Biochemist: A protein surface that mixes charged side chains with oily ones poses a problem: how do you cover the oily parts without burying a charge unpaired? Here the surface belongs to acyl carrier protein from Burkholderia pseudomallei, and the binder is a nanobody.

The target: SASPAASPPQPGDAPAPARLHAYLRDKLSQVLKLPPERIETDASFASYGVDSIMAMALITALEKELGSLPKTLFFEHESIEELGEYLLERQGQERACHASNV

The starting binder: QVQLVESGGGLVQPRGSLRLSCAASGFTSSILEMSWYRQAPGKEREMVSTINKSSGSTNYSDSVKGRFTISRDNAKNTVYLHMNSLKPEDTAVYYCNAFSLGEDPWGQGTQVTVSS

Structure prediction before any mutation:
């Protein structure tokens, strides 16, 4: 069988969703006071008891590094996987806008 | 786009020390994490150490724990790898990597050679 971890990473290989998922897991861990290994990337935020107060705390923590975010972020995206997909798509659009202005 | 420039590599005797630097420039506000990887001839590129921009949390591979220290100067957008107690098996090209949303830029690498 193949050893997928044996290949060296190439330039332009995606900063895989896994690195973004790990980042988001760490942020949730800090706010929820749970070990990161207990946070599953496909589990709903509701399963961890995230309410509107906790969602705002999470948004505040993320905004320190990612800039302004919708206040509905954790209602519109129910898991780390969904949130990660949104953030990658948003960043790609922002970079495309900057490139077109040149 | 983010550019990374490594420096500080060289030839060193066993049990010696080196400090590598990685300076980031360009759209650096998007950087979430900076890392050092290394690749020895004929081997896979492997993670050496990481540092989170916001929390300052660090991670190290088992092969370097207790010998290497990663640190960051946020004002200069520069990450350092302090390497102590160097061994011949640490010989490799060391690469700096920045994790940003939508990209994962790499530096060109700096050679570290520990003579036997």
């Amino acid at each position: 069988s193949a050893s997928p971890a044996a290949s060296p990473p190439q330039p332009g290989d995606a900063p895989a969703p896994a690195r973004l998922h790990a980042y988001l897991r760490d942020k949730l861990s800090q706010v929820l006071k749970l070990p990161p290994e207990r946070i599953e990337t496909d589990a709903s935020f509701a399963s961890y008891g995230v309410d509107s107060i906790m969602a705002m705390a999470l948004i505040t923590a993320l905004e320190k590094e990612l800039g302004s975010l919708p206040k509905t972020l954790f209602f519109e995206h129910e898991s780390i996987e969904e949130l990660g997909e949104y953030l990658l798509e948003r960043q790609g659009q922002e970079r495309a806008c900057h490139a077109s202005n040149v | 786009q983010v550019q990374l420039v490594e420096s500080g590599g060289g030839l060193v005797q066993p049990r010696g020390s080196l400090r590598l630097s990685c300076a980031a420039s360009g759209f650096t506000s998007s950087i979430l994490e900076m890392s050092w990887y290394r690749q020895a001839p004929g081997k896979e590129r492997e993670m050496v150490s990481t540092i989170n921009k916001s929390s300052g949390s660090t991670n190290y591979s088992d092969s370097v724990k207790g010998r290497f220290t990663i640190s960051r100067d946020n004002a200069k957008n520069t990450v350092y790898l302090h390497m102590n107690s160097l061994k011949p098996e640490d010989t490799a090209v060391y690469y700096c990597n920045a994790f940003s949303l939508g990209e994962d830029p790499w530096g060109q690498g700096t050679q570290v050679t520990v003579s036997s």

Structural biologist: All the structures and binding effects we discuss are computed, with nothing measured. Numbering is sequential along each chain, not by an antibody scheme. Each step edits the best binder so far, the incumbent.

Biochemist: Is the variant with S to G at position 30 and D to P at position 104 a worse binder than the start?

Structural biologist: Yes, it is predicted to be worse. The edits sit in the loops CDR1 and CDR3, but neither design has a reliable placement on the target, so contacts can't say why.

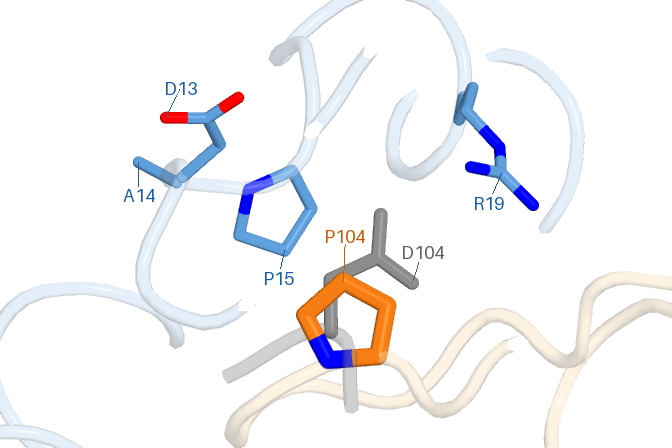
D to P at position 104, with the old side chain gray, the new one orange, and target D13, A14, P15 and R19 blue. Only one of the repeated predictions is pictured each time, with dashes for its possible hydrogen bonds; the description keeps to bonds found in a majority of the models.

Biochemist: With S to H at position 54 and F to V at position 99, would it hold on more firmly?

Structural biologist: No, less firmly, by prediction. CDR2 gains a ring and CDR3 loses one, with no dependable pose to interpret.

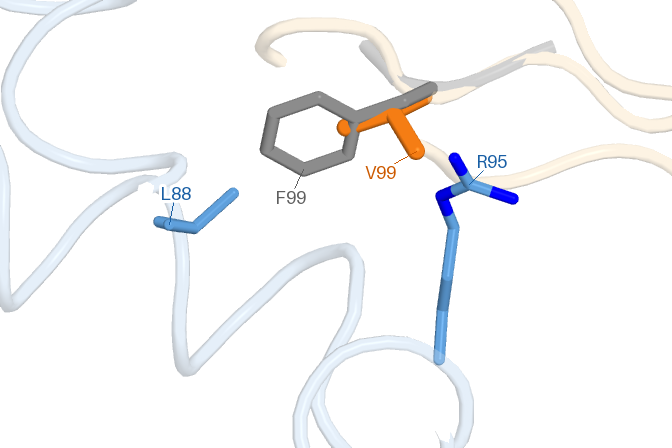
F to V at position 99 near target L88 and R95, with the old binder overlaid on the new pose.

Biochemist: True or false: S to N at position 55 with L to T at position 101 leaves binding about equal.

Structural biologist: False; predicted binding is worse. CDR2 takes an amide and CDR3 becomes less oily, but the placement stays uncertain.

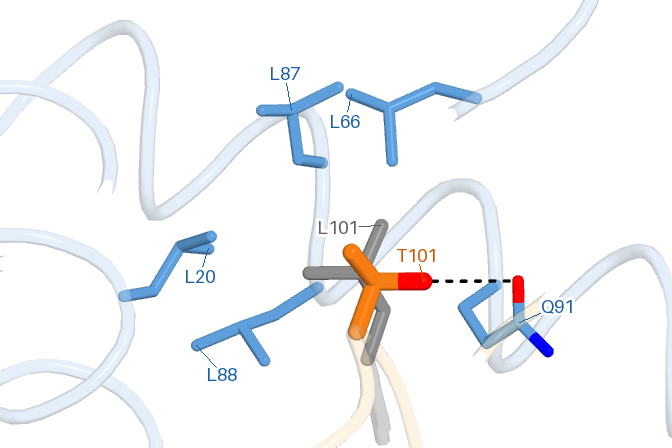
L to T at position 101, with target L20, L66, L87 and Q91.

Biochemist: Is F to Q at position 99 with D to Y at position 104 worse than the incumbent?

Structural biologist: Yes, it is computed to be worse. These CDR3 edits yield no trustworthy contacts either, and the start remains the incumbent.

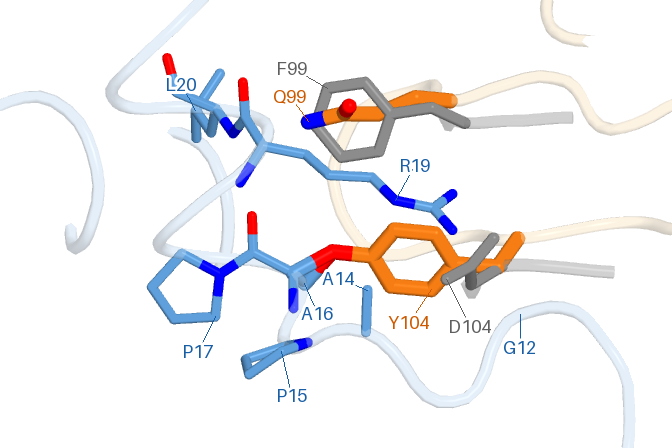
F to Q at position 99 and D to Y at position 104, with target A16, R19 and L20.

Biochemist: Would S to Y at position 54 and D to K at position 104 tighten the hold?

Structural biologist: No, the expected hold is weaker. Enlarging a CDR2 side chain and reversing a CDR3 charge leaves the pose unresolved.

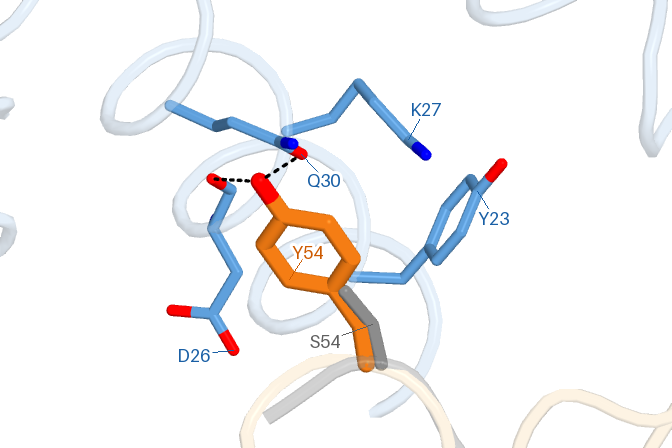
S to Y at position 54 near target Y23, D26, K27 and Q30, with the old binder overlaid on the new pose.

Biochemist: Suppose I claim that E to D at position 33 with N to Y at position 52 makes little difference.

Structural biologist: False; predicted binding is far better, and this becomes the incumbent. A defined pose appears: D33 in CDR1 forms a salt bridge with target R19, while Y52 in CDR2 lies against A22, Y23 and D26 on the target's helix. Pairing a charge while covering nearby surface plausibly helps, though neither edit can take the credit alone.

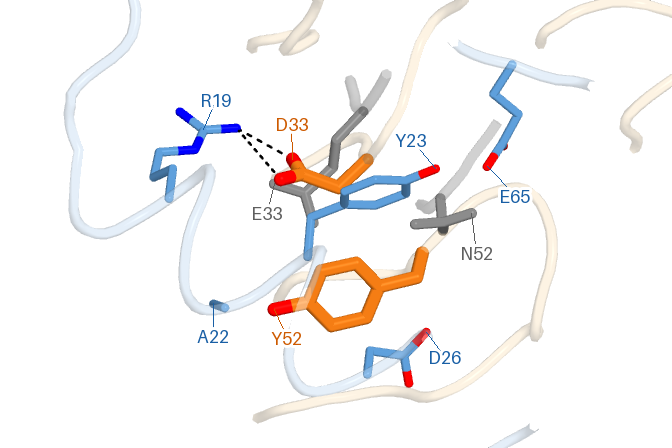
E to D at position 33 and N to Y at position 52, with target R19, A22, Y23 and D26.

Biochemist: Is S to K at position 30 with L to K at position 32 worse than that?

Structural biologist: Yes, far worse in the prediction. Binder S30 touches target E65 and hydrogen-bonds to its backbone; K30 finds no lasting partner. Binder K32 keeps target Y23 and E65 and bonds to the E65 backbone, but loses the leucine's contact with target L66. Target Y23 also trades binder Y52 for F99. A charge may be unwelcome on this partly oily patch.

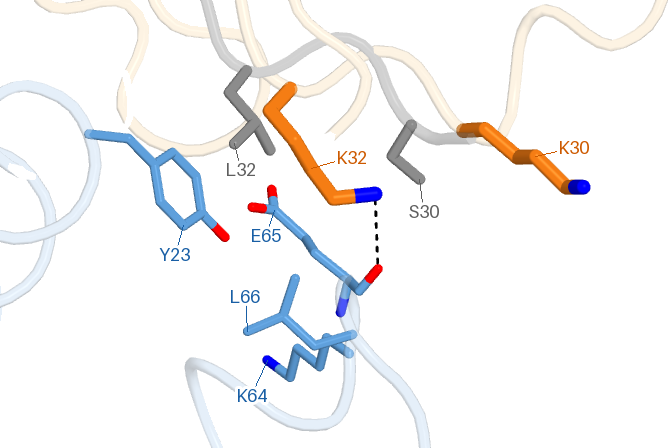
S to K at position 30 and L to K at position 32, with target Y23, E65 and L66.

Biochemist: Would D to E at position 33 and L to F at position 101 give a firmer grip?

Structural biologist: No, a far weaker one, as modelled. Binder E33 keeps the salt bridge to target R19, and F101 keeps target L20, L66 and Q91 while adding L87. The contacts don't explain the drop.

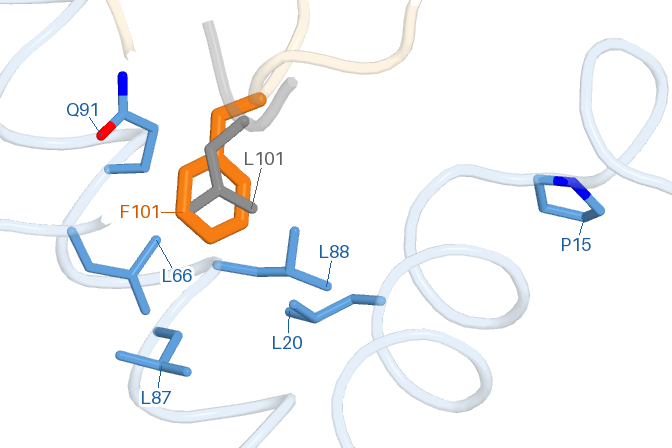
L to F at position 101, with target L20, L66, L87 and Q91.

Biochemist: True or false: L to I at position 32 with D to Y at position 33 roughly matches the incumbent.

Structural biologist: False; it is predicted to bind worse. Binder I32 keeps the leucine's partners, but Y33 offers target R19 a hydrogen bond in place of a salt bridge, which may be the cost. The pose also shifts: among other changes, binder S30 leaves target E65 and binder F99 meets target Y23.

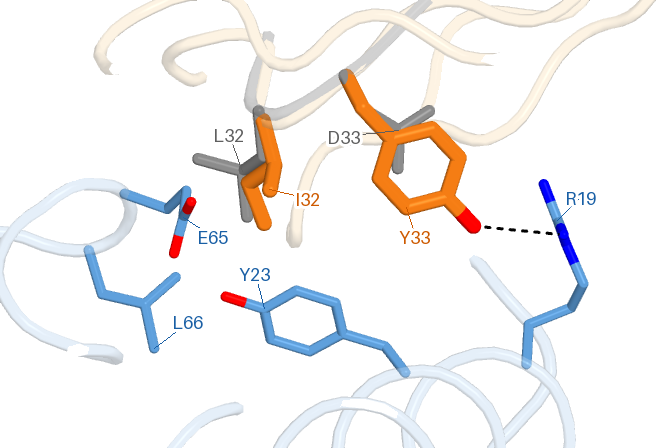
L to I at position 32 and D to Y at position 33 near target R19, Y23, E65 and L66, with the old binder overlaid on the new pose.

Biochemist: Does D to G at position 33 with S to N at position 35 bind worse?

Structural biologist: Yes, far worse, by computation. In the incumbent, D33 pairs with target R19 and S35 grazes it; the variant has no reliable pose. Losing the acid is a plausible cause.

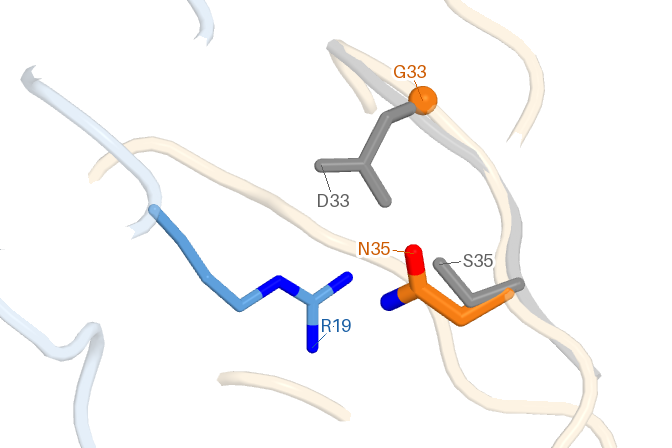
D to G at position 33 and S to N at position 35 near target R19, with the variant overlaid on the earlier pose.

Biochemist: Would S to Q at position 35 and K to N at position 53 hold more firmly?

Structural biologist: No, about as firmly in the prediction, so the incumbent stays. Binder Q35 rests against target R19 and hydrogen-bonds to it, while N53, like the lysine, only brushes target E65. Binder S54 and S57 lose hydrogen bonds to target E65 and Q30 respectively, perhaps cancelling the gain.

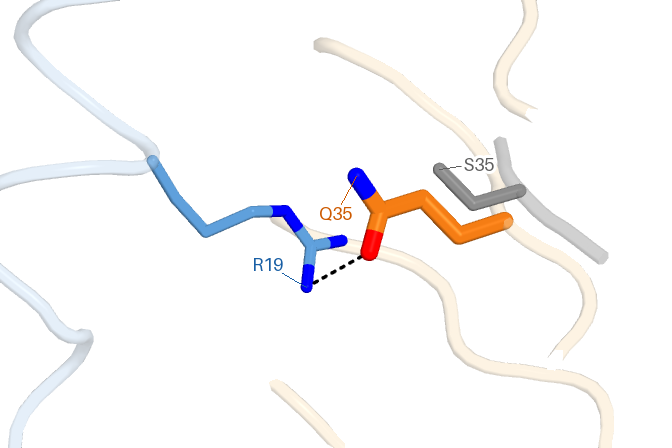
S to Q at position 35, with target R19.

Biochemist: True or false: S to F at position 29 with Y to L at position 52 binds about equally.

Structural biologist: False; modelled binding is far worse. Binder S29 only skims target Q91, whereas Y52 covers target A22, Y23 and D26. The variant can't be placed with confidence, and either edit could be responsible.

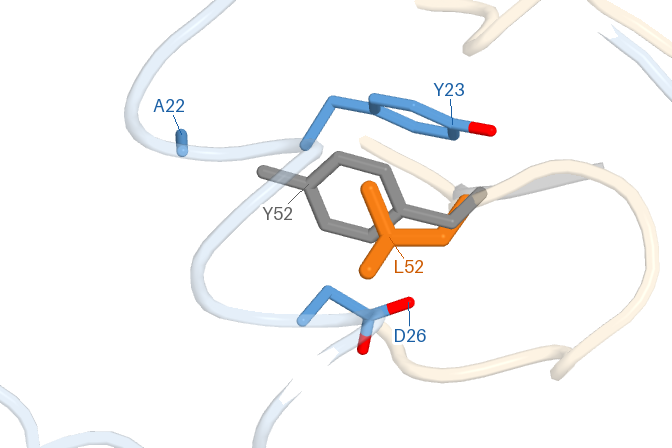
Y to L at position 52 near target A22, Y23 and D26, with the variant overlaid on the earlier pose.

Biochemist: Is Y to K at position 52 with S to N at position 57 worse?

Structural biologist: Yes, it is predicted to be far worse. Of the tyrosine's partners, K52 keeps only target D26, and N57 gives up the serine's hydrogen bonds to target D26 and Q30. Binder S30 also stops resting against target E65. A lysine beside an acid apparently can't repay those losses.

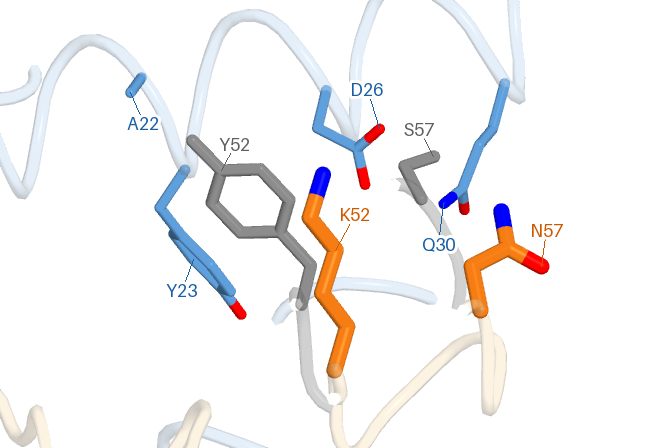
Y to K at position 52 and S to N at position 57, with target A22, Y23, D26 and Q30.

Biochemist: Would I to K at position 31 and D to Q at position 104 strengthen the hold?

Structural biologist: No, the computed hold is far weaker, with no settled pose. Binder I31 hardly reaches target E65, but D104 forms a salt bridge with target R19. Neutralizing it may matter in this incumbent's pose, though the new lysine could also be at fault.

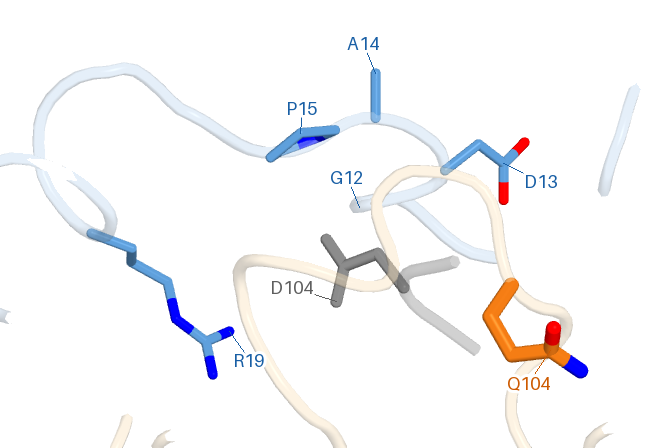
D to Q at position 104 near target D13, A14 and R19, with the variant overlaid on the earlier pose.

Biochemist: True or false: S to R at position 30 with Y to S at position 52 leaves binding about the same.

Structural biologist: False; predicted binding is better, making this the incumbent. Binder R30 gives up the serine's backbone bond and only brushes target E65, L66 and G67, while S52 replaces the ring's packing with a hydrogen bond to target D26. The pose shifts, bringing framework Y37 against target D13 and the A14 backbone, and framework R45 against target Q10. Those gains may outweigh the hydrogen bonds lost from binder S54 to target K27 and E65, and from binder S57 to target Q30.

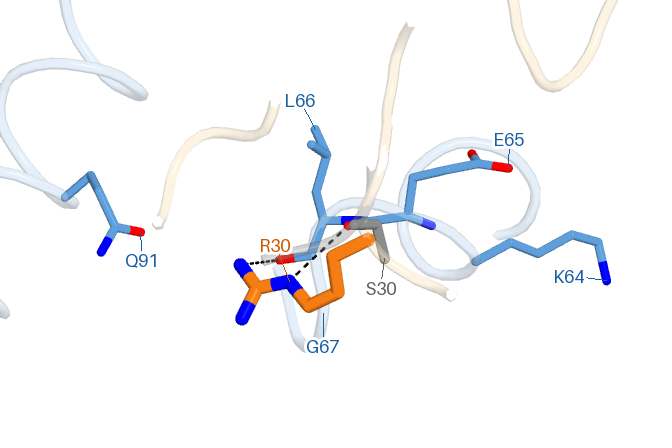
S to R at position 30, with target E65, L66 and G67.

Biochemist: Is S to T at position 35 with D to M at position 104 worse than this incumbent?

Structural biologist: No, it is predicted to be better, and both edits are kept. Binder T35 hydrogen-bonds to target R19, as S35 does in the shifted pose. Binder D104 by now only grazes that arginine, so the acid may be dispensable; M104 lightly touches target A16 and R19. Such similar contacts leave the gain unexplained.

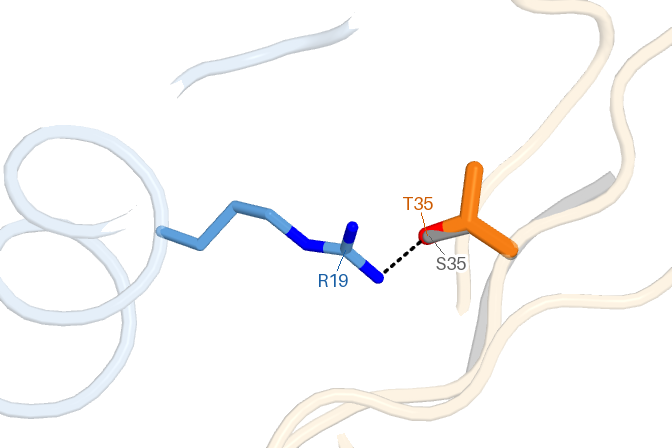
S to T at position 35, with target R19.

Biochemist: Which design comes out best overall?

Structural biologist: That one, predicted to bind far better than the start, with a confidently modelled interface. It carries R30, D33, T35, S52 and M104: QVQLVESGGGLVQPRGSLRLSCAASGFTSRILDMTWYRQAPGKEREMVSTISKSSGSTNYSDSVKGRFTISRDNAKNTVYLHMNSLKPEDTAVYYCNAFSLGEMPWGQGTQVTVSS

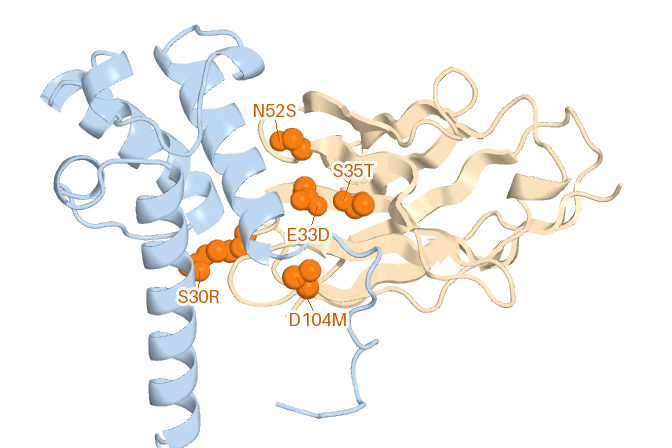
The final complex, with the target pale blue, the binder pale orange, and side chains that differ from the start as orange spheres.

Biochemist: So what does this target want from a binder?

Structural biologist: The predictions favor surrounding target R19 with a short acid, binder D33, and hydrogen-bonding partners, T35 and N97. They favor hydrophobic side chains alongside: binder L32 on target Y23 and L66, F99 on target A16 and L20, and L101 on target L20 and L66. Small hydroxyl side chains, binder S55 and S57, suit target D26, and the backbone of binder G102 bonds to target R95. The framework contributes too, with Y37, Q39, E44, R45 and W106 meeting the target's loop from S7 to A14.

They disfavor variants that replace binder D33, put lysine at positions 30 to 32, or swap out F99 or L101, although the edits come in pairs, so individual blame is an inference. Binder positions 52 and 104 seem to depend on the pose: tyrosine and aspartate serve in one, while serine and methionine are favored once the framework engages the target's loop.